# Minibinder design against an archaeal metal-dependent transcriptional regulator

Target, a metal-dependent transcriptional regulator from Archaea: MELKRREEDYLEAIYEISKRKGKARTTDLAEYLGIKPASVTEMLQKLAAKGLLEYHRYSGVVLSKKGEEVALSVRERHDTIRELLKYLQVPPDIAQRDACIMEHNLSPITIIQLKKFINFIKNCPKNAPIWLEHFKKYSETGEFDCSEECEEKI

Starting binder: SAESARIDALLEEQLALIRRANDELEESADEDEDDWDEETRLKFAYYTFMARMVWREREDRRAAAQ

In silico complex, binder last:
């Protein structure tokens, strides 16, 4: 199933609001997404027809299993970008804001490659974190602290 | 407190302004979002991001007050 970016944004919004408030009401969705309630209702009807969510009179909007999987996938993309920004020494609050902007504006292939790059850096068997530590030093001082020991890791 | 109430009122006003900005974009743009030009899509995405940030701040403040 291929979803448009807007559809994915709704599913992630429902997940986040439910997590914060216990339930996702259409009024919360309208405010969270910065749009009018009629637009929310129209999109929710489309997503319900796709089996991604259900309306409940008193529980609000509830994601299906499939809808939740999409929402978590979108959130993982955001978290991956935020982690990249952390390695680039961006302060946490700025990294959170910029990760949201990047995730919404970057092509899917770019996000995929960033995820691979992060996983490579974190999980490379040959002391991958060392050159990240040297980047941190360079970022803070403008000076390289790269010894002969780092060259094995490039 | 009076300062806390003032901040909360400002956050509510920001949410309303953001919604109005997006409403104006939607009214002037093509009804089919797939046909929106890039400038319109970026503006809409930016205002939606701003709304998300303001909404989260308001809800975090509400949670901390309880």
């Amino acid at each position: 199933m291929e979803l448009k970016r807007r559809e994915e944004d709704y599913l992630e919004a429902i997940y986040e609001i439910s997590k914060r408030k216990g339930k996702a009401r259409t009024t919360d969705l309208a405010e969270y997404l910065g749009i009018k309630p009629a637009s929310v209702t129209e999109m929710l009807q489309k997503l319900a027809a796709k089996g991604l969510l259900e309306y409940h009179r008193y529980s609000g909007v509830v994601l299906s299993k499939k809808g939740e999987e999409v929402a978590l996938s979108v959130r993982e993309r955001h978290d991956t970008i935020r982690e990249l920004l952390k390695y680039l020494q961006v302060p946490p609050d700025i990294a959170q804001r910029d990760a949201c902007i990047m995730e919404h504006n970057l092509s899917p292939i770019t996000i995929i490659q960033l995820k691979k790059f992060i996983n490579f850096i974190k999980n490379c068997p040959k002391n991958a974190p060392i050159w990240l530590e040297h980047f941190k030093k360079y970022s803070e001082t403008g000076e390289f602290d790269c010894s002969e020991e780092c060259e094995e890791k490039i | 407190s009076a300062e806390s109430a003032r901040i909360d009122a400002l956050l509510e006003e920001q949410l309303a302004l953001i919604r109005r900005a997006n409403d104006e974009l939607e009214e002037s743009a093509d009804e089919d979002e797939d046909d929106w030009d890039e400038e319109t899509r970026l503006k809409f995405a930016y205002y939606t991001f701003m709304a998300r940030m303001v909404w989260r701040e308001r809800e975090d403040r509400r949670a901390a007050a309880q």

All structures and outcomes here are computed predictions, untested by experiment.

## Helix 1 and the loop

Variant 1 applies Glu26Trp, Asp34Leu and Leu42Tyr to the starting binder, the first template. Asp34 forms a salt bridge with target Lys4; the other two only graze the target. The calculation disfavors the variant. Trp26 packs against target Arg6 and Ser39, and Tyr42 against target Ile101, but these gains may not repay the lost bridge.

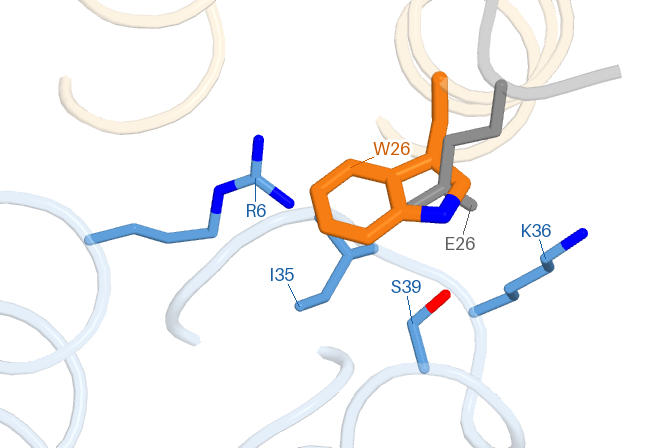
Glu26Trp, with the old side chain gray, the new one orange, and target Arg6, Ile35, Lys36 and Ser39 blue. Throughout, dashed lines are the polar contacts of just the one model drawn; the text goes by what most predictions agree on, which may be fewer bonds.

Variant 2 pairs Glu26Gln with Arg62Gly. Glu26 brushes target Arg6, Lys36 and Ser39, while Arg62 sits near the like-charged target Lys21. Predicted affinity decreases. Gln26 grazes target Ile35 and Gly62 has no lasting contact; glycine may weaken the helix, or Glu26's charge may suit its basic neighbors.

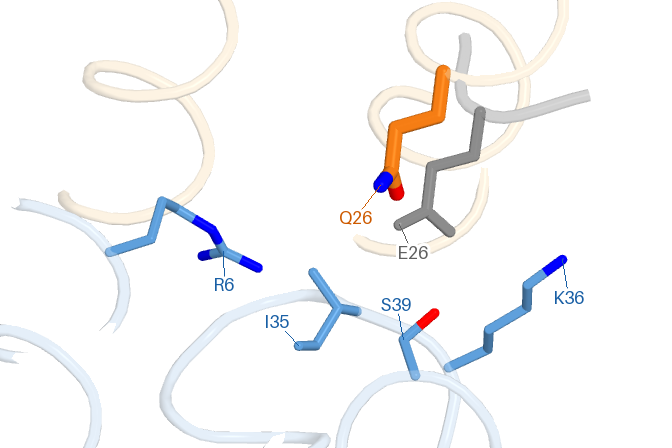
Glu26Gln beside target Arg6, Ile35, Lys36 and Ser39.

## Helix 2 and its flanks

Variant 3 makes Met50Gln, at a position without target contact, and Ala51Ser, where alanine lightly touches target Glu31 through Gly34. The pair is predicted to improve binding and enters the template. Ser51 hydrogen-bonds to the backbone of target Glu31, Tyr32 and Gly34. That could explain the gain, though Gln50, still without contacts, may contribute.

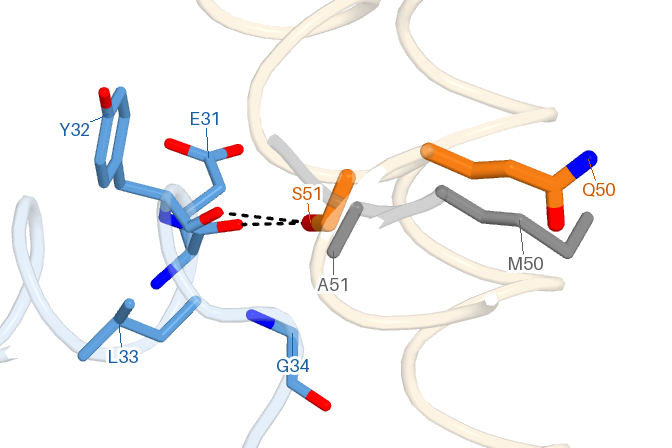
Ala51Ser and Met50Gln with target Glu31 through Gly34.

Variant 4 combines Lys43Arg, which has no target partner, with Ser51Ala, removing that hydrogen-bonding hydroxyl. Predicted affinity is about unchanged, and the template stays. Arg43 makes no lasting contact and Ala51 only light ones, which casts doubt on serine as the source of the earlier gain.

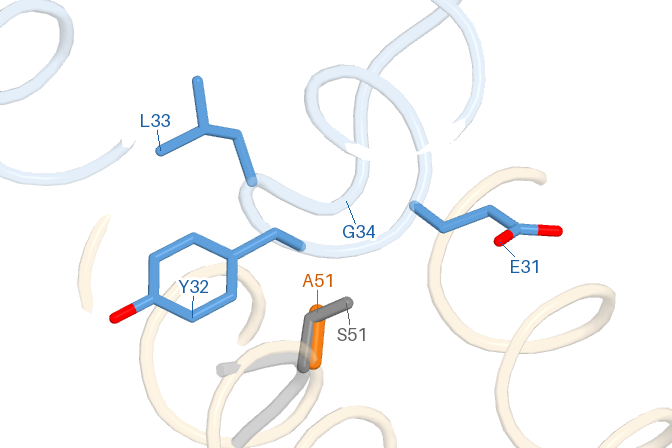
Ser51Ala against target Glu31 through Gly34.

Variant 5 carries Arg56Asn, Arg58Lys and Asp60Ser. Arg56 contacts target Glu16, Arg20 and Tyr32; Arg58 and Asp60 form salt bridges with target Glu31 and Arg20, respectively. These changes are expected to hurt. Lys58 keeps its bridge, but Asn56 and Ser60 only hydrogen-bond to Arg20, probably a poor exchange for the lost reach and charge pairing.

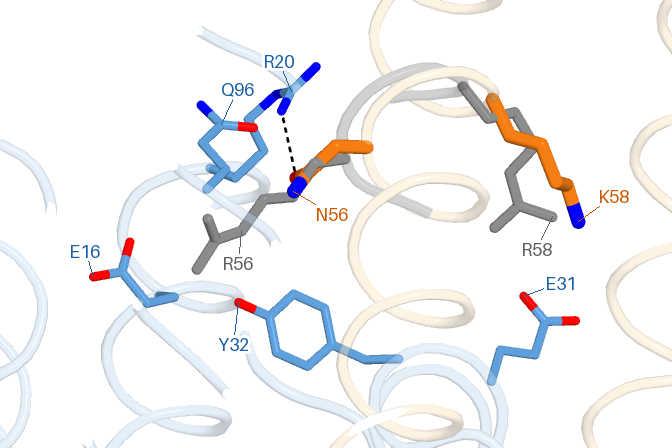
Arg56Asn and Arg58Lys with target Glu16, Arg20, Glu31 and Tyr32.

Variant 6 makes Arg19Lys and Glu33Ser. Arg19 lies against target Ile35 and Lys36, hydrogen-bonding to the former's backbone, and Glu33 pairs with target Arg6. The variant is predicted to impair binding. Lys19 merely skims the surface and Ser33 disengages, so either loss could be responsible.

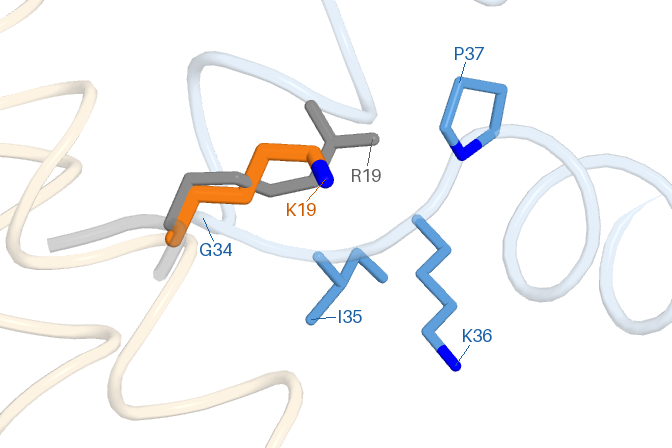
Arg19Lys near target Gly34 through Pro37.

Variant 7 combines Thr48Leu, Arg52Lys and Trp55Ile. Thr48 and Arg52 hydrogen-bond to the target backbone at Leu33 and Tyr32, respectively; Trp55 covers target Ile17, Arg20, Lys21, Glu31 and Tyr32. Predicted affinity decreases sharply. Both hydrogen bonds vanish and Ile55 reaches only Glu31 and Tyr32, suggesting that this cluster anchors the interface.

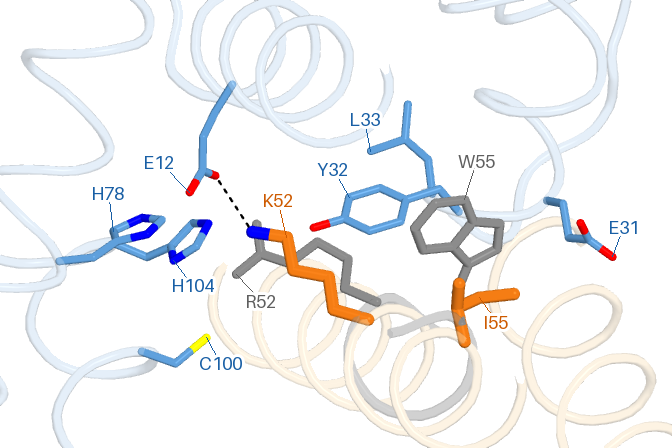
Trp55Ile and Arg52Lys with target Glu12, Glu31, Tyr32 and Leu33.

Variant 8 makes Trp55Tyr at that same patch and Asp60Lys at the salt bridge to target Arg20. It is disfavored by the calculation. Tyr55 gains a hydrogen bond to target Asp28 but covers less surface, and Lys60 finds no partner. Both the smaller ring and the reversed charge may matter.

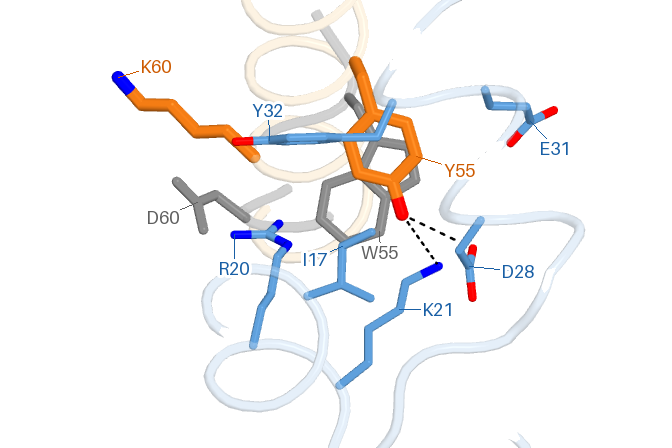
Trp55Tyr and Asp60Lys with target Ile17, Arg20, Lys21, Asp28, Glu31 and Tyr32.

## Around target residues 31 to 35

Variant 9 introduces Glu12Ser and Ala45Ser. Binder Glu12 lies near the like-charged target Glu31, and Ala45 has no lasting contact. The calculation favors this variant, which becomes the template. Ser12 stays clear of the target, Ser45 grazes target His104 and Asn105, and binder Arg52 gains a bridge to target Asp9. Relief of repulsion is a plausible cause.

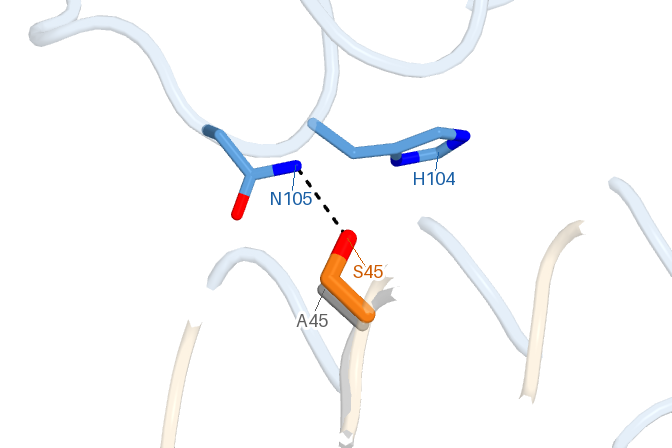
Ala45Ser near target His104 and Asn105.

Variant 10 tries Glu26Gln, Ser45Glu and Thr48Ile. The first two positions touch the target only lightly, whereas Thr48 hydrogen-bonds to the backbone of target Leu33. The set is predicted to be damaging. Ile48 keeps the packing but cannot supply the hydroxyl, a likely cost. Glu45 pairs with target Arg5 but also approaches the acidic target Asp9.

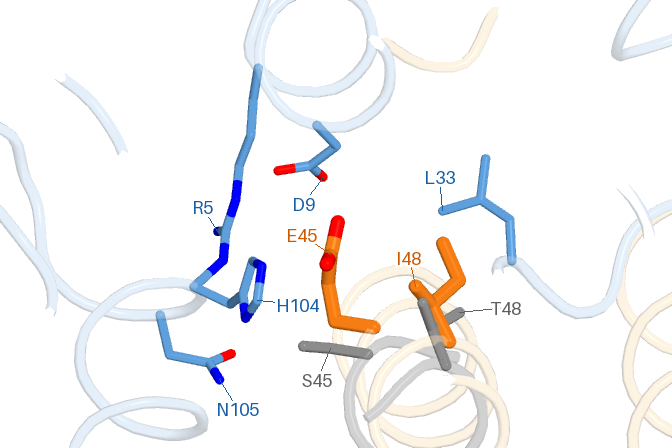
Ser45Glu and Thr48Ile with target Arg5, Asp9 and Leu33.

Variant 11 makes Ser51Leu and Arg56Phe. Ser51 hydrogen-bonds to the target backbone, and Arg56 contacts target Arg20 and Tyr32. The calculation strongly disfavors the pair. No reliable binding arrangement emerges, so contacts cannot explain the result; leucine may crowd the backbone, and phenylalanine cannot make arginine's hydrogen bond.

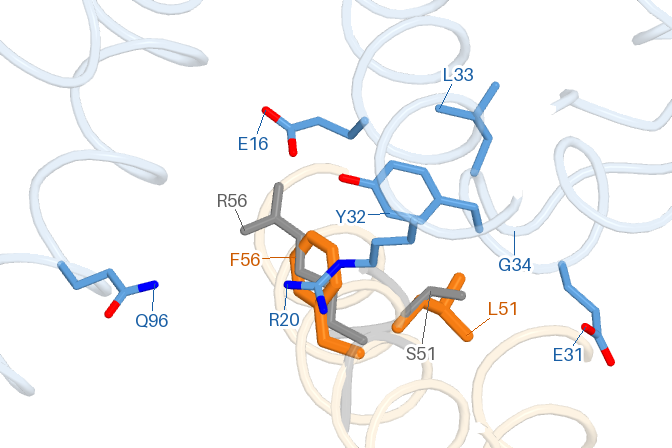
Arg56Phe and Ser51Leu with target Arg20 and Glu31 through Gly34.

Variant 12 carries Asp23Tyr, Ser45Thr and Ser51Met. Asp23 rests on target Lys36, Ser45 brushes target His104 and Asn105, and Ser51 meets the target backbone. Predicted affinity falls steeply. All three new side chains find packing, yet binder Thr48 loses its hydrogen bond and Asp34 its salt bridge. Methionine may wedge the surfaces apart.

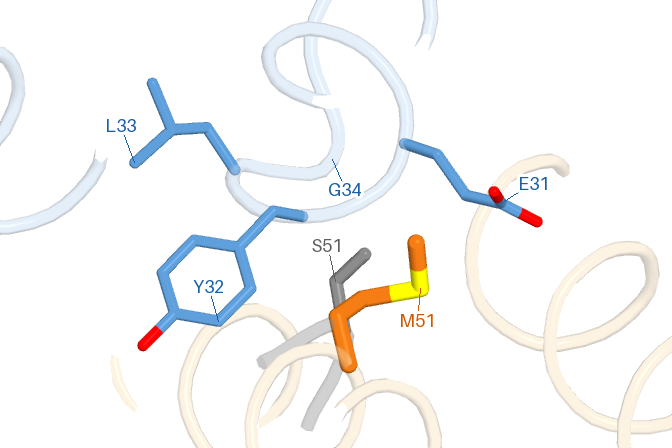
Ser51Met against target Glu31 through Gly34.

## The loop and neighboring helices

Variant 13 makes Glu33Gln and Asp34Tyr, replacing the acids paired with target Arg6 and Lys4. This is expected to hurt binding. Gln33 hardly reaches Arg6, and Tyr34 hydrogen-bonds to the backbone of target Arg5. This basic stretch appears to prefer an acidic loop.

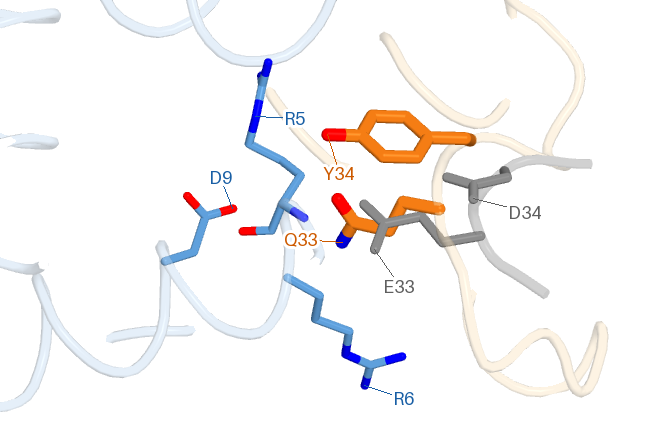
Asp34Tyr and Glu33Gln near target Arg5, Arg6 and Asp9, with the old binder overlaid on the new pose.

Variant 14 combines Arg19Ile, Glu26Val and Phe49Ser. Arg19 rests on target Ile35, Glu26 grazes target Arg6 and Lys36, and Phe49 lies against target Arg97, Cys100 and Ile101. Predicted affinity increases, making this the template. Ile19 spreads over target Glu31 and Gly34 through Lys36, while Val26 and Ser49 make little or no contact. Binder Asp23 and Glu59 gain bridges to target Lys36 and Lys21. Isoleucine's packing may drive the gain, but no variant isolates it.

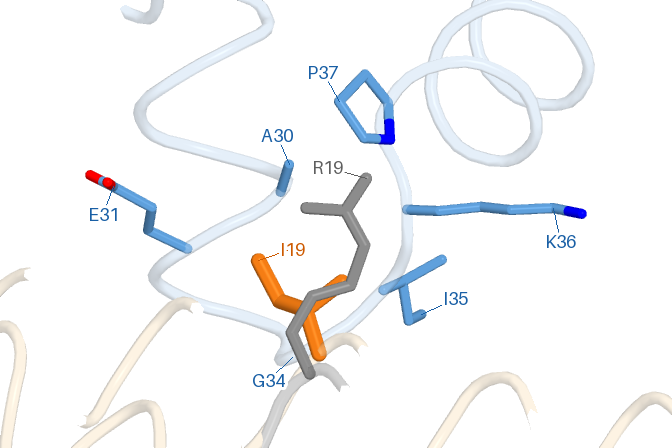
Arg19Ile with target Glu31, Gly34, Ile35 and Lys36.

Variant 15 makes Glu33Asp and Asp60Ser at the salt bridges to target Arg6 and Arg20. The changes are predicted to be tolerated, with no clear gain, so the template stays. Asp33 still lies against Arg6 and Ser60 skims Arg20. Neither bridge survives, suggesting that neither is essential.

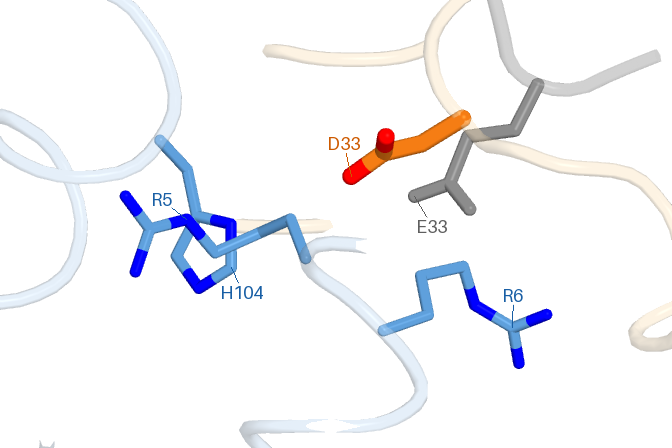
Glu33Asp near target Arg5, Arg6 and His104.

Variant 16 carries Glu27Leu, Glu33Lys and Ser51Phe. The glutamates pair with target Lys36 and Arg6, and Ser51 hydrogen-bonds to the backbone of target Glu31. The set is predicted to impair binding severely. The binder cannot be placed reliably, leaving no contacts to interpret; bulk at 51 and lost charge complementarity are both plausible causes.

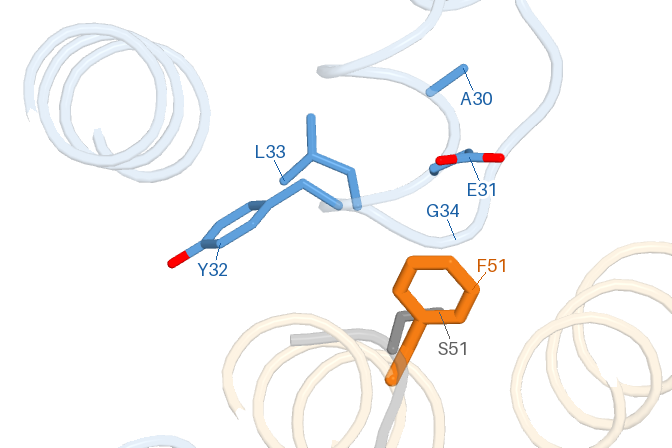
Ser51Phe with target Ala30 through Gly34.

## What the target wants

The best design is variant 14, which the calculation strongly favors over the start. It carries Glu12Ser, Arg19Ile, Glu26Val, Ala45Ser, Phe49Ser, Met50Gln and Ala51Ser, and its interface is confidently modelled.

Final binder: SAESARIDALLSEQLALIIRANDELVESADEDEDDWDEETRLKFSYYTSQSRMVWREREDRRAAAQ

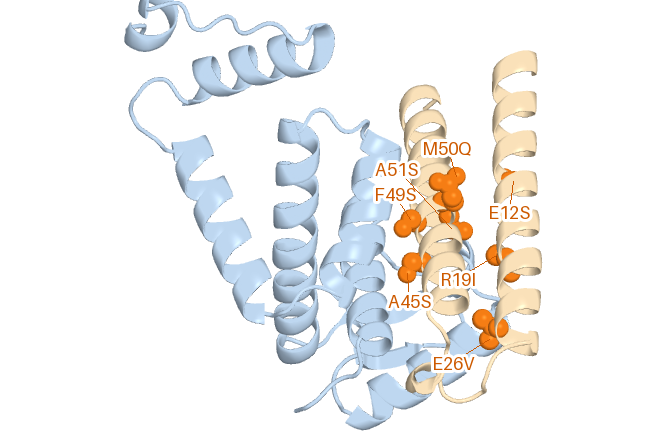
The final complex, with the target pale blue, the binder pale orange and changed side chains as orange spheres.

The predictions favor a binder fitted closely to target Glu31 through Lys36. On binder helix 2, that means a hydroxyl at Thr48, a broad aromatic ring at Trp55, and long arginines at 52 and 56 beside target Tyr32. Position 51 should stay small, serine or alanine: every variant with a bulky residue there is strongly disfavored, though each also carries other changes.

On binder helix 1, the favored design has a branched hydrophobic residue at 19, Asn22 hydrogen-bonded to the backbone of target Gly34, acids at 23 and 27 facing target Lys36, and a neutral residue at 12. The predictions also favor keeping the loop acidic near target Lys4 and Arg6, although individual salt bridges can be spared. They argue against trading the central backbone hydrogen bonds for extra hydrophobic bulk.